Engineer: A tryptophan in one of the target's loops is surrounded by nanobody side chains. The target is an ApeI dehydratase-like domain-containing protein from Sneathiella.

Target sequence: MEKSTEITWPGSPTEPEIRSERSDGDIVSLEIFVDEKLFQFQGHFPGEPVLPGVAQIDWAAKCAVRYFGVPARFSRIGQLKFSKLIVANSVLSLRLEYKRDKGRIIFSFSEGGEVCSSGFFELAAQ

Starting nanobody: QVQLVESGGGLVQAGGSLRLSCAASGFRFSLYDMAWFRRAPGKEREFVAAISWFDDRTFYTDSVKGRFTISRDHAKNTVSLQMNSLRPEDTAVYYCAARRSFFRGSGSKVYWGQGTRVTVSA

Predicted structure:
């Protein structure tokens, strides 16, 4: 029996909404909405939904792979800092900068001009 | 100029398999969600499968789960639909679709291919 379904285009429950993008050479800036319904908030803290640091790292890495076309092979993460909590339904700026001659991608998340987290990914030797 | 060109359709007996392919050009393929839709005779176009640009996570309509597999090749700018255990009710024109993820809300445009016909005979 054929099931009739509404025409929909489902989104990933782990994917933040990227609202805008600007590229300038090896710098990409993204505006990201951190929807409270995202899977990353489950169990991360009842009554106080806070975006886990590992989600920030994961999102920065995935965006770096997609925007710069690099392999998803990073040898390490350096200078990792978390200086401000990111709560649900925030609008964030993600800045990525590809230092091609160093084989590094620098990332930072900020909200209202204030840095929330930062670090860099070092690309694995080929 | 955006182009989506489907291929791989044809006539196959029930229980058989087909692999559809969609070649994409004219946009940054890695930044788009890709999907397959189908239109059976006398019916509206319906969602079949999608793959997210962000993490390649896949989604399927219930009637095809476990039988169809969507995949994409970022190097070749292609998305594929492997269709196994085909049934007569899978007979349709299959369409490749692309949507820029940054504009999922108001203002998002969906690009459509011209379709490839799949006929599953009893």
């Amino acid at each position: 029996m054929e099931k009739s379904t509404e025409i929909t285009w489902p989104g990933s429950p782990t994917e933040p909404e990227i609202r805008s993008e600007r590229s300038d050479g090896d710098i990409v800036s993204l505006e990201i909405f951190v929807d409270e319904k995202l899977f990353q908030f489950q169990g991360h803290f009842p009554g106080e939904p806070v975006l886990p640091g590992v989600a920030q790292i994961d999102w920065a890495a995935k965006c770096a792979v997609r925007y710069f076309g690099v392999p998803a092979r990073f040898s390490r993460i350096g200078q990792l800092k978390f200086s401000k909590l990111i709560v649900a339904n925030s609008v964030l700026s993600l800045r990525l900068e590809y230092k091609r001659d160093k084989g590094r991608i620098i990332f930072s998340f900020s909200e209202g001009g204030e840095v929330c987290s930062s670090g860099f990914f070092e690309l694995a030797a080929q | 100029q955006v182009q989506l060109v489907e291929s791989g359709g044809g006539l196959v007996q029930a229980g058989g398999s087909l692999r559809l392919s969609c070649a994409a050009s004219g946009f940054r393929f890695s930044l788009y969600d890709m999907a397959w839709f189908r239109r059976a005779p006398g019916k509206e176009r319906e969602f079949v499968a999608a793959i997210s640009w962000f993490d390649d996570r896949t989604f399927y309509t219930d009637s095809v789960k476990g039988r169809f597999t969507i995949s994409r090749d970022h190097a070749k700018n292609t998305v594929s639909l492997q269709m196994n255990s085909l049934r007569p009710e899978d007979t349709a024109v299959y369409y490749c679709a692309a949507r820029r993820s940054f504009f999922r809300g108001s203002g998002s445009k969906v690009y459509w291919g011209q379709g490839t016909r799949v006929t599953v005979s009893a």

Analyst: That is target Trp9, numbering each chain sequentially rather than by an antibody scheme. Every structure and outcome here is a computed prediction, not a laboratory measurement.

Engineer: The binder's CDR3 Phe102 touches target Ile18 and Glu21. What is the expected outcome of phenylalanine 102 to valine?

Analyst: Binding likely improves, and this variant becomes the running best. Valine keeps only the Ile18 contact, and binder Arg57 and Phe59 leave target Pro13. These losses don't explain the gain.

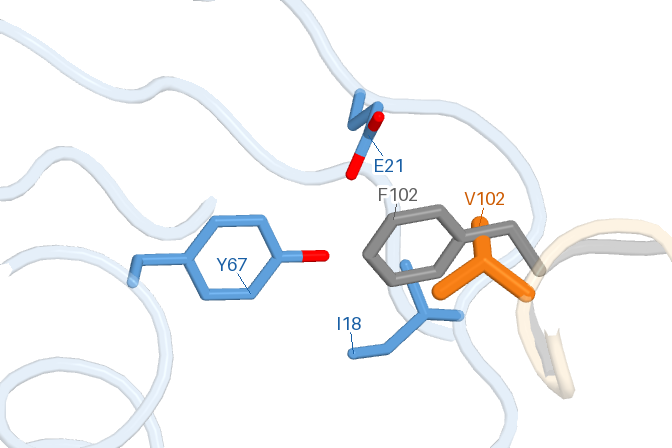
Phenylalanine 102 (gray) to valine (orange), with target Ile18, Glu21 and Tyr67 in blue. Here and below, any dashes link polar atoms that lie close in one sampled model; the text goes by what most predictions agree on, which may be fewer bonds.

Engineer: CDR2 Trp53 hydrogen-bonds to target Glu15 and lies against Ile18, Arg66 and Tyr67, its backbone also bonding to Arg66. Tryptophan 53 to glutamine would impair recognition. True?

Analyst: True, predicted recognition is greatly impaired. No reliable pose emerges, probably because glutamine cannot cover the surface the broad ring does.

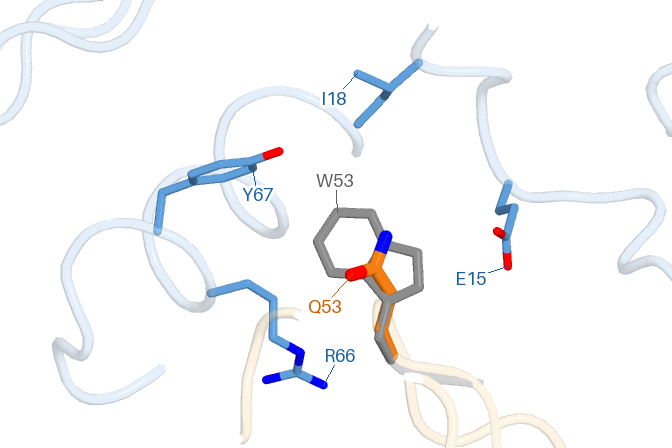
Tryptophan 53 to glutamine, overlaid on the earlier pose, with target Glu15, Ile18, Arg66 and Tyr67.

Engineer: CDR1 Leu31 rests on target Arg66 and Tyr67. Is binding better after leucine 31 to methionine?

Analyst: No, it's predicted to be worse. Methionine touches both, but binder Ser30 stops leaning on Arg66. Branched leucine may fit more firmly than a flexible chain.

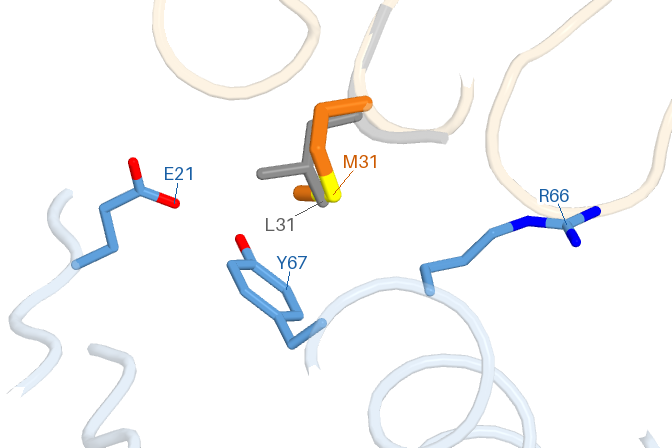
Leucine 31 to methionine, with target Arg66 and Tyr67.

Engineer: CDR1 Asp33 borders target Trp9. Should aspartate 33 to phenylalanine enhance or reduce affinity?

Analyst: It is expected to reduce it sharply. The binder's placement becomes uncertain, perhaps because the ring crowds Trp9.

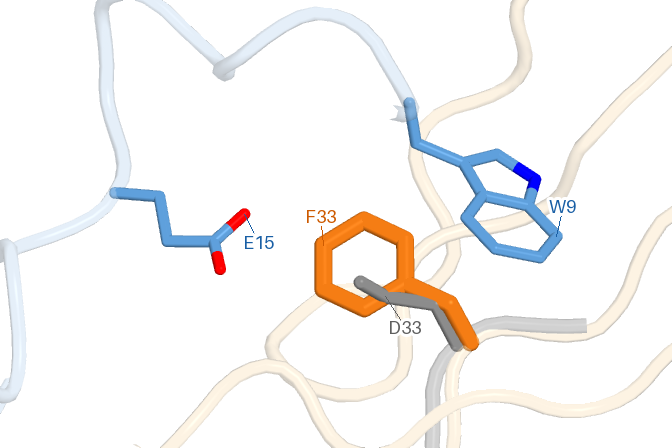
Aspartate 33 to phenylalanine, with target Trp9 and Glu15.

Engineer: Back beside target Arg66 and Tyr67, how does leucine 31 to glutamine compare with the running best?

Analyst: Binding is likely much impaired. Glutamine keeps only Tyr67, and binder Arg28 loses its hydrogen bond to that residue's backbone. This spot appears to prefer a nonpolar side chain.

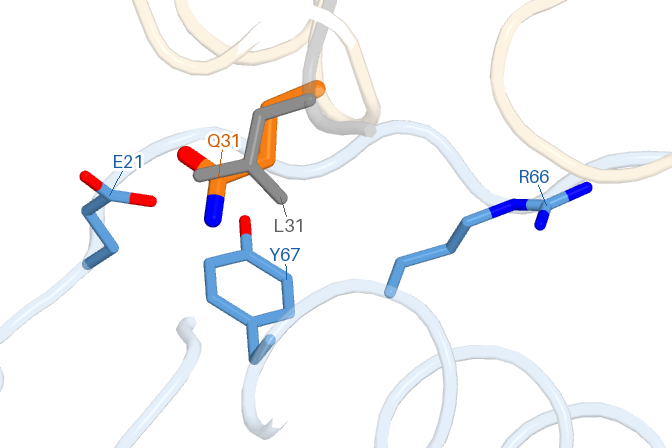
Leucine 31 to glutamine, with target Arg66 and Tyr67.

Engineer: CDR3 Val110 has no consistent target contact in the running best. Valine 110 to isoleucine would impair recognition. True?

Analyst: Not true; predicted recognition stays steady. Isoleucine reaches target Ile7 and Trp9, apparently adding little, so valine stays.

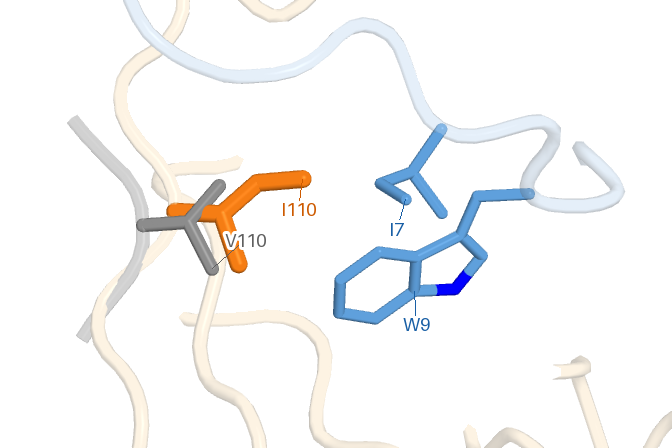
Valine 110 to isoleucine, with target Ile7 and Trp9.

Engineer: Binder Trp53 spans target Glu15, Ile18, Arg66 and Tyr67. Is binding better after tryptophan 53 to lysine?

Analyst: No, it's predicted to be far worse. Lysine keeps Ile18 and the backbone bond to Arg66, but the pose shifts, and binder Arg28 and Ser30 engage target Glu21. As with glutamine, the missing ring seems decisive.

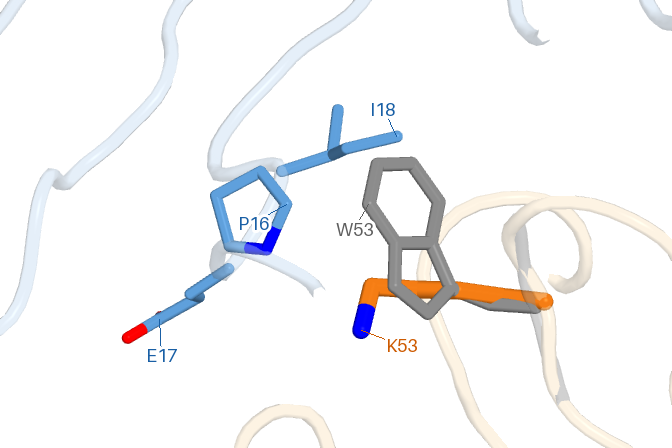
Tryptophan 53 to lysine, the old binder overlaid on the new pose, with target Pro16, Glu17 and Ile18.

Engineer: In CDR2, Ser52 hydrogen-bonds to target Glu15, while binder Phe54 contacts target Glu15, Pro16, Trp59, Lys62 and Arg66. Are serine 52 to arginine and phenylalanine 54 to aspartate together enhancing or reducing?

Analyst: They are expected to reduce affinity greatly, leaving no dependable pose. Crowding by arginine or loss of aromatic packing could each be responsible.

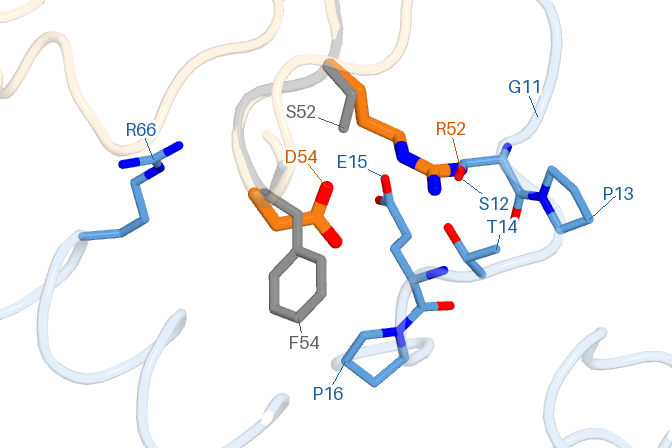
Serine 52 to arginine and phenylalanine 54 to aspartate, overlaid on the earlier pose, with target Glu15, Pro16 and Arg66.

Engineer: CDR1 Ser30 touches target Arg66 and hydrogen-bonds to its backbone. What is expected of serine 30 to tryptophan?

Analyst: Binding is likely impaired. The ring reaches target Leu30, Cys63, Arg66 and Tyr67, but the pose moves, and binder Arg28, Leu31 and Trp53 all lose Tyr67. The added bulk seems to displace useful neighbors.

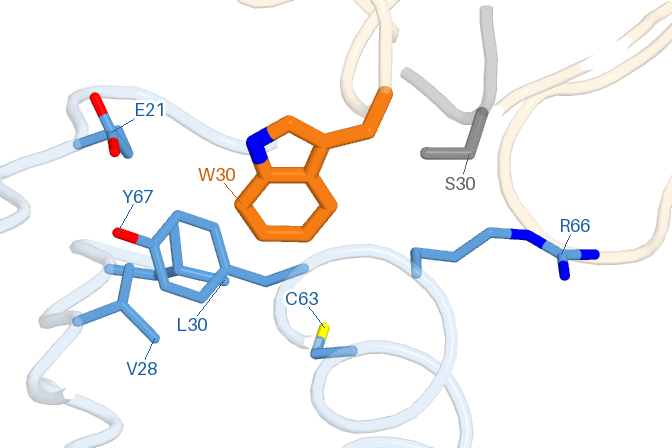
Serine 30 to tryptophan, with target Leu30, Cys63, Arg66 and Tyr67.

Engineer: CDR2 Asp55 touches target Lys62 and sits near the similarly charged Glu15. Aspartate 55 to leucine would impair recognition. True?

Analyst: True, in the prediction. Leucine touches both, and its backbone bonds to Glu15. Among other changes, binder Phe54 trades target Lys62 for Cys63, and binder Ser30 loses its hydrogen bond. Keeping an acid near Lys62 may matter more than relieving the repulsion.

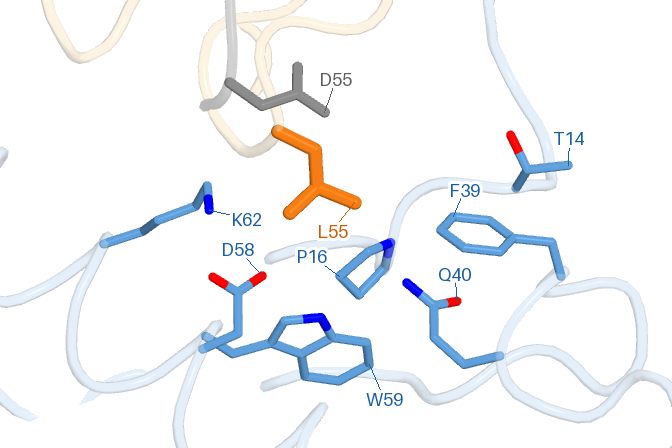
Aspartate 55 to leucine, with target Thr14, Pro16 and Lys62.

Engineer: Next to target Trp9 again, is binding better after aspartate 33 to isoleucine?

Analyst: No, it's predicted to be far worse, with no trustworthy pose. Both hydrophobic replacements fare badly, suggesting that aspartate's small size or polarity matters.

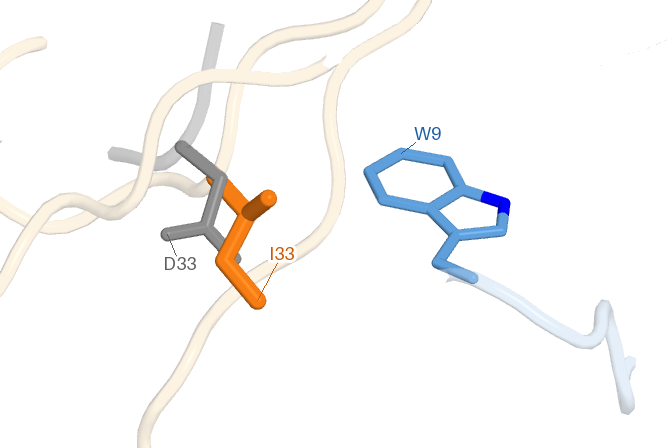
Aspartate 33 to isoleucine, with target Trp9.

Engineer: Binder Ser52 bonds to target Glu15. Is serine 52 to aspartate enhancing or reducing?

Analyst: It is expected to reduce affinity strongly. The pose is unresolved, plausibly because a hydrogen-bond donor becomes an acid that repels Glu15.

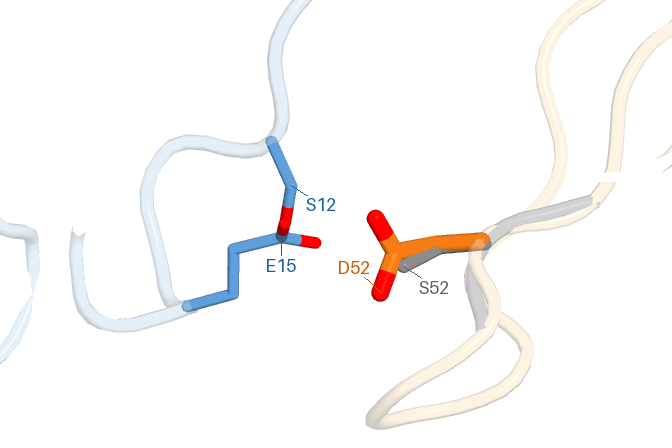
Serine 52 to aspartate, overlaid on the earlier pose, with target Ser12 and Glu15.

Engineer: CDR3 Arg100 forms a salt bridge with target Glu21. What is expected of arginine 100 to lysine?

Analyst: Binding is likely comparable to the running best. The bridge survives, so either positive side chain seems to serve. Arginine stays.

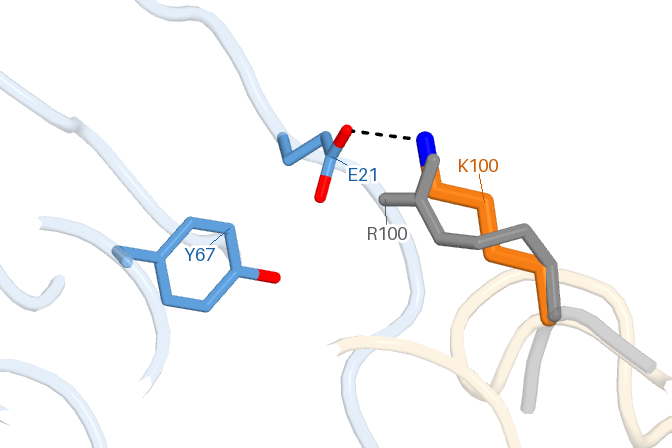
Arginine 100 to lysine, with target Glu21 and Tyr67.

Engineer: Binder Ser52 and Val102 meet target Glu15 and Ile18, respectively. Serine 52 to aspartate with valine 102 to phenylalanine would impair recognition. True?

Analyst: True, modelled recognition is severely impaired, and no clear pose forms. Aspartate does that alone, and restoring phenylalanine doesn't rescue it.

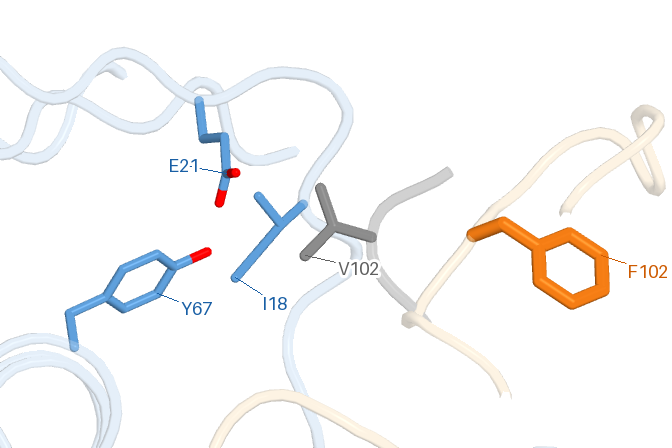
Valine 102 to phenylalanine, overlaid on the earlier pose, with target Ile18, Glu21 and Tyr67.

Engineer: Binder Ser52 has its bond to target Glu15, while CDR3 Gly105 has no stable partner. Is binding better after serine 52 to asparagine with glycine 105 to lysine?

Analyst: Predicted to be better, yes, and both join the running best. Asparagine keeps the bond and touches target Ser12, while lysine meets target Glu17. Binder Asp55 also bonds to Ser12, and binder Arg99 to target Trp9's backbone. A neutral donor and a positive charge plausibly suit this acidic loop, but neither can be credited alone.

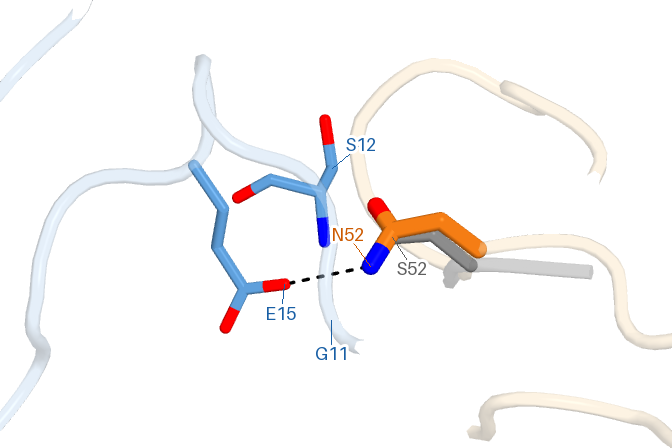
Serine 52 to asparagine, with target Gly11, Ser12 and Glu15.

Engineer: CDR3 Arg99 and Val110 now both touch target Trp9, with arginine bonding to its backbone. Are arginine 99 to tyrosine and valine 110 to isoleucine together enhancing or reducing?

Analyst: They are expected to reduce affinity greatly, and the binder cannot be reliably placed. Isoleucine alone is tolerated in an earlier design, so tyrosine crowding Trp9 is the likelier cause.

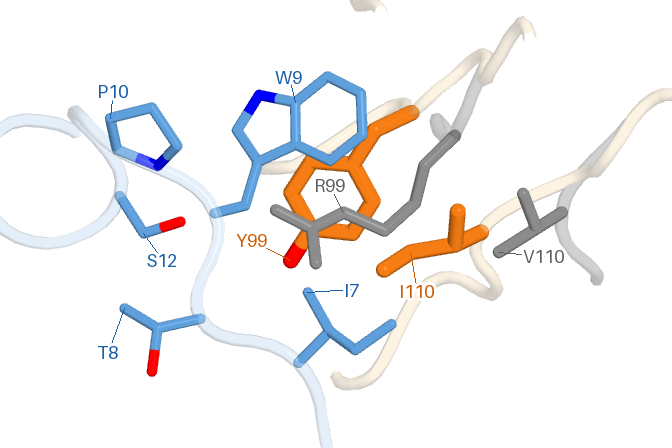
Arginine 99 to tyrosine and valine 110 to isoleucine, with target Ile7, Trp9 and Pro10.

Engineer: CDR3 Phe103 makes no lasting target contact. What is expected of phenylalanine 103 to glycine?

Analyst: Binding likely improves, and glycine is carried forward. Its backbone hydrogen-bonds to that of target Ile18, and binder Val102 gains target Ser20. Glycine's flexibility may let the loop settle closer.

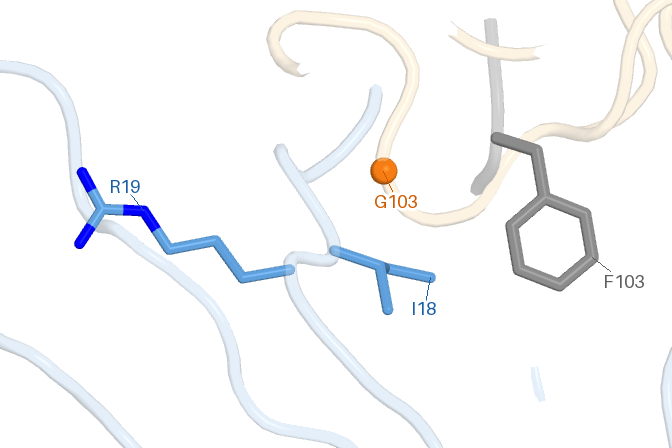
Phenylalanine 103 to glycine, with target Ile18 and Arg19.

Engineer: Binder Arg99 lies against target Trp9, and CDR3 Arg104 forms a salt bridge with target Glu15. Arginine 99 to lysine with arginine 104 to glycine would impair recognition. True?

Analyst: Not true; predicted recognition holds steady. Lysine still covers Trp9, while glycine has no regular contact. The bridge may be dispensable, unless lysine offsets its loss. Neither replacement is kept.

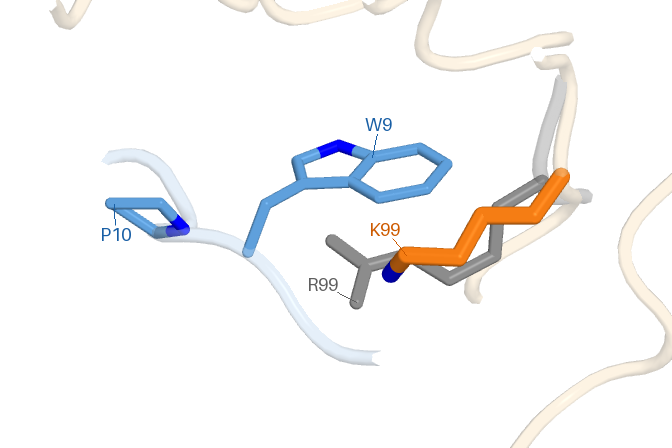
Arginine 99 to lysine, with target Trp9 and Pro10.

Engineer: Which design is best overall?

Analyst: The one carrying Asn52, Val102, Gly103 and Lys105. It has a confidently modelled interface and is predicted to bind far better than the start.

Final sequence: QVQLVESGGGLVQAGGSLRLSCAASGFRFSLYDMAWFRRAPGKEREFVAAINWFDDRTFYTDSVKGRFTISRDHAKNTVSLQMNSLRPEDTAVYYCAARRSVGRKSGSKVYWGQGTRVTVSA

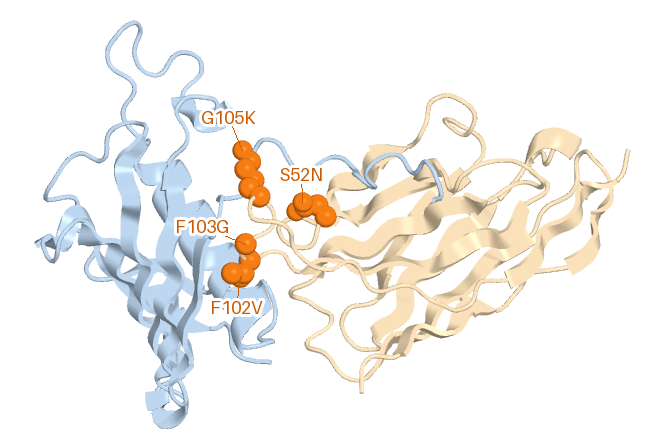
The final complex, with the target pale blue, the binder pale orange and changed side chains as orange spheres.

Engineer: What does this target want from a binder?

Analyst: The predictions favor keeping target Trp9 enclosed by binder Phe37, Phe47 and their neighbors, with small, polar Asp33 and a long, positive side chain at 99. Against target Arg66 and Tyr67, they favor the binder's aromatic Trp53 and nonpolar Leu31, with Phe54 retained nearby.

Target Glu15 appears to suit a neutral hydrogen-bond donor at binder position 52, and target Glu21 a positive charge at 100. Small residues at 102 and 103 are favored along target Ile18, and lysine at 105 may help beside target Glu17.

On the binder, the predictions argue against an acid at 52, losing the ring at 53, tryptophan's bulk at 30, large hydrophobic side chains at 33 or 55, and probably tyrosine at 99.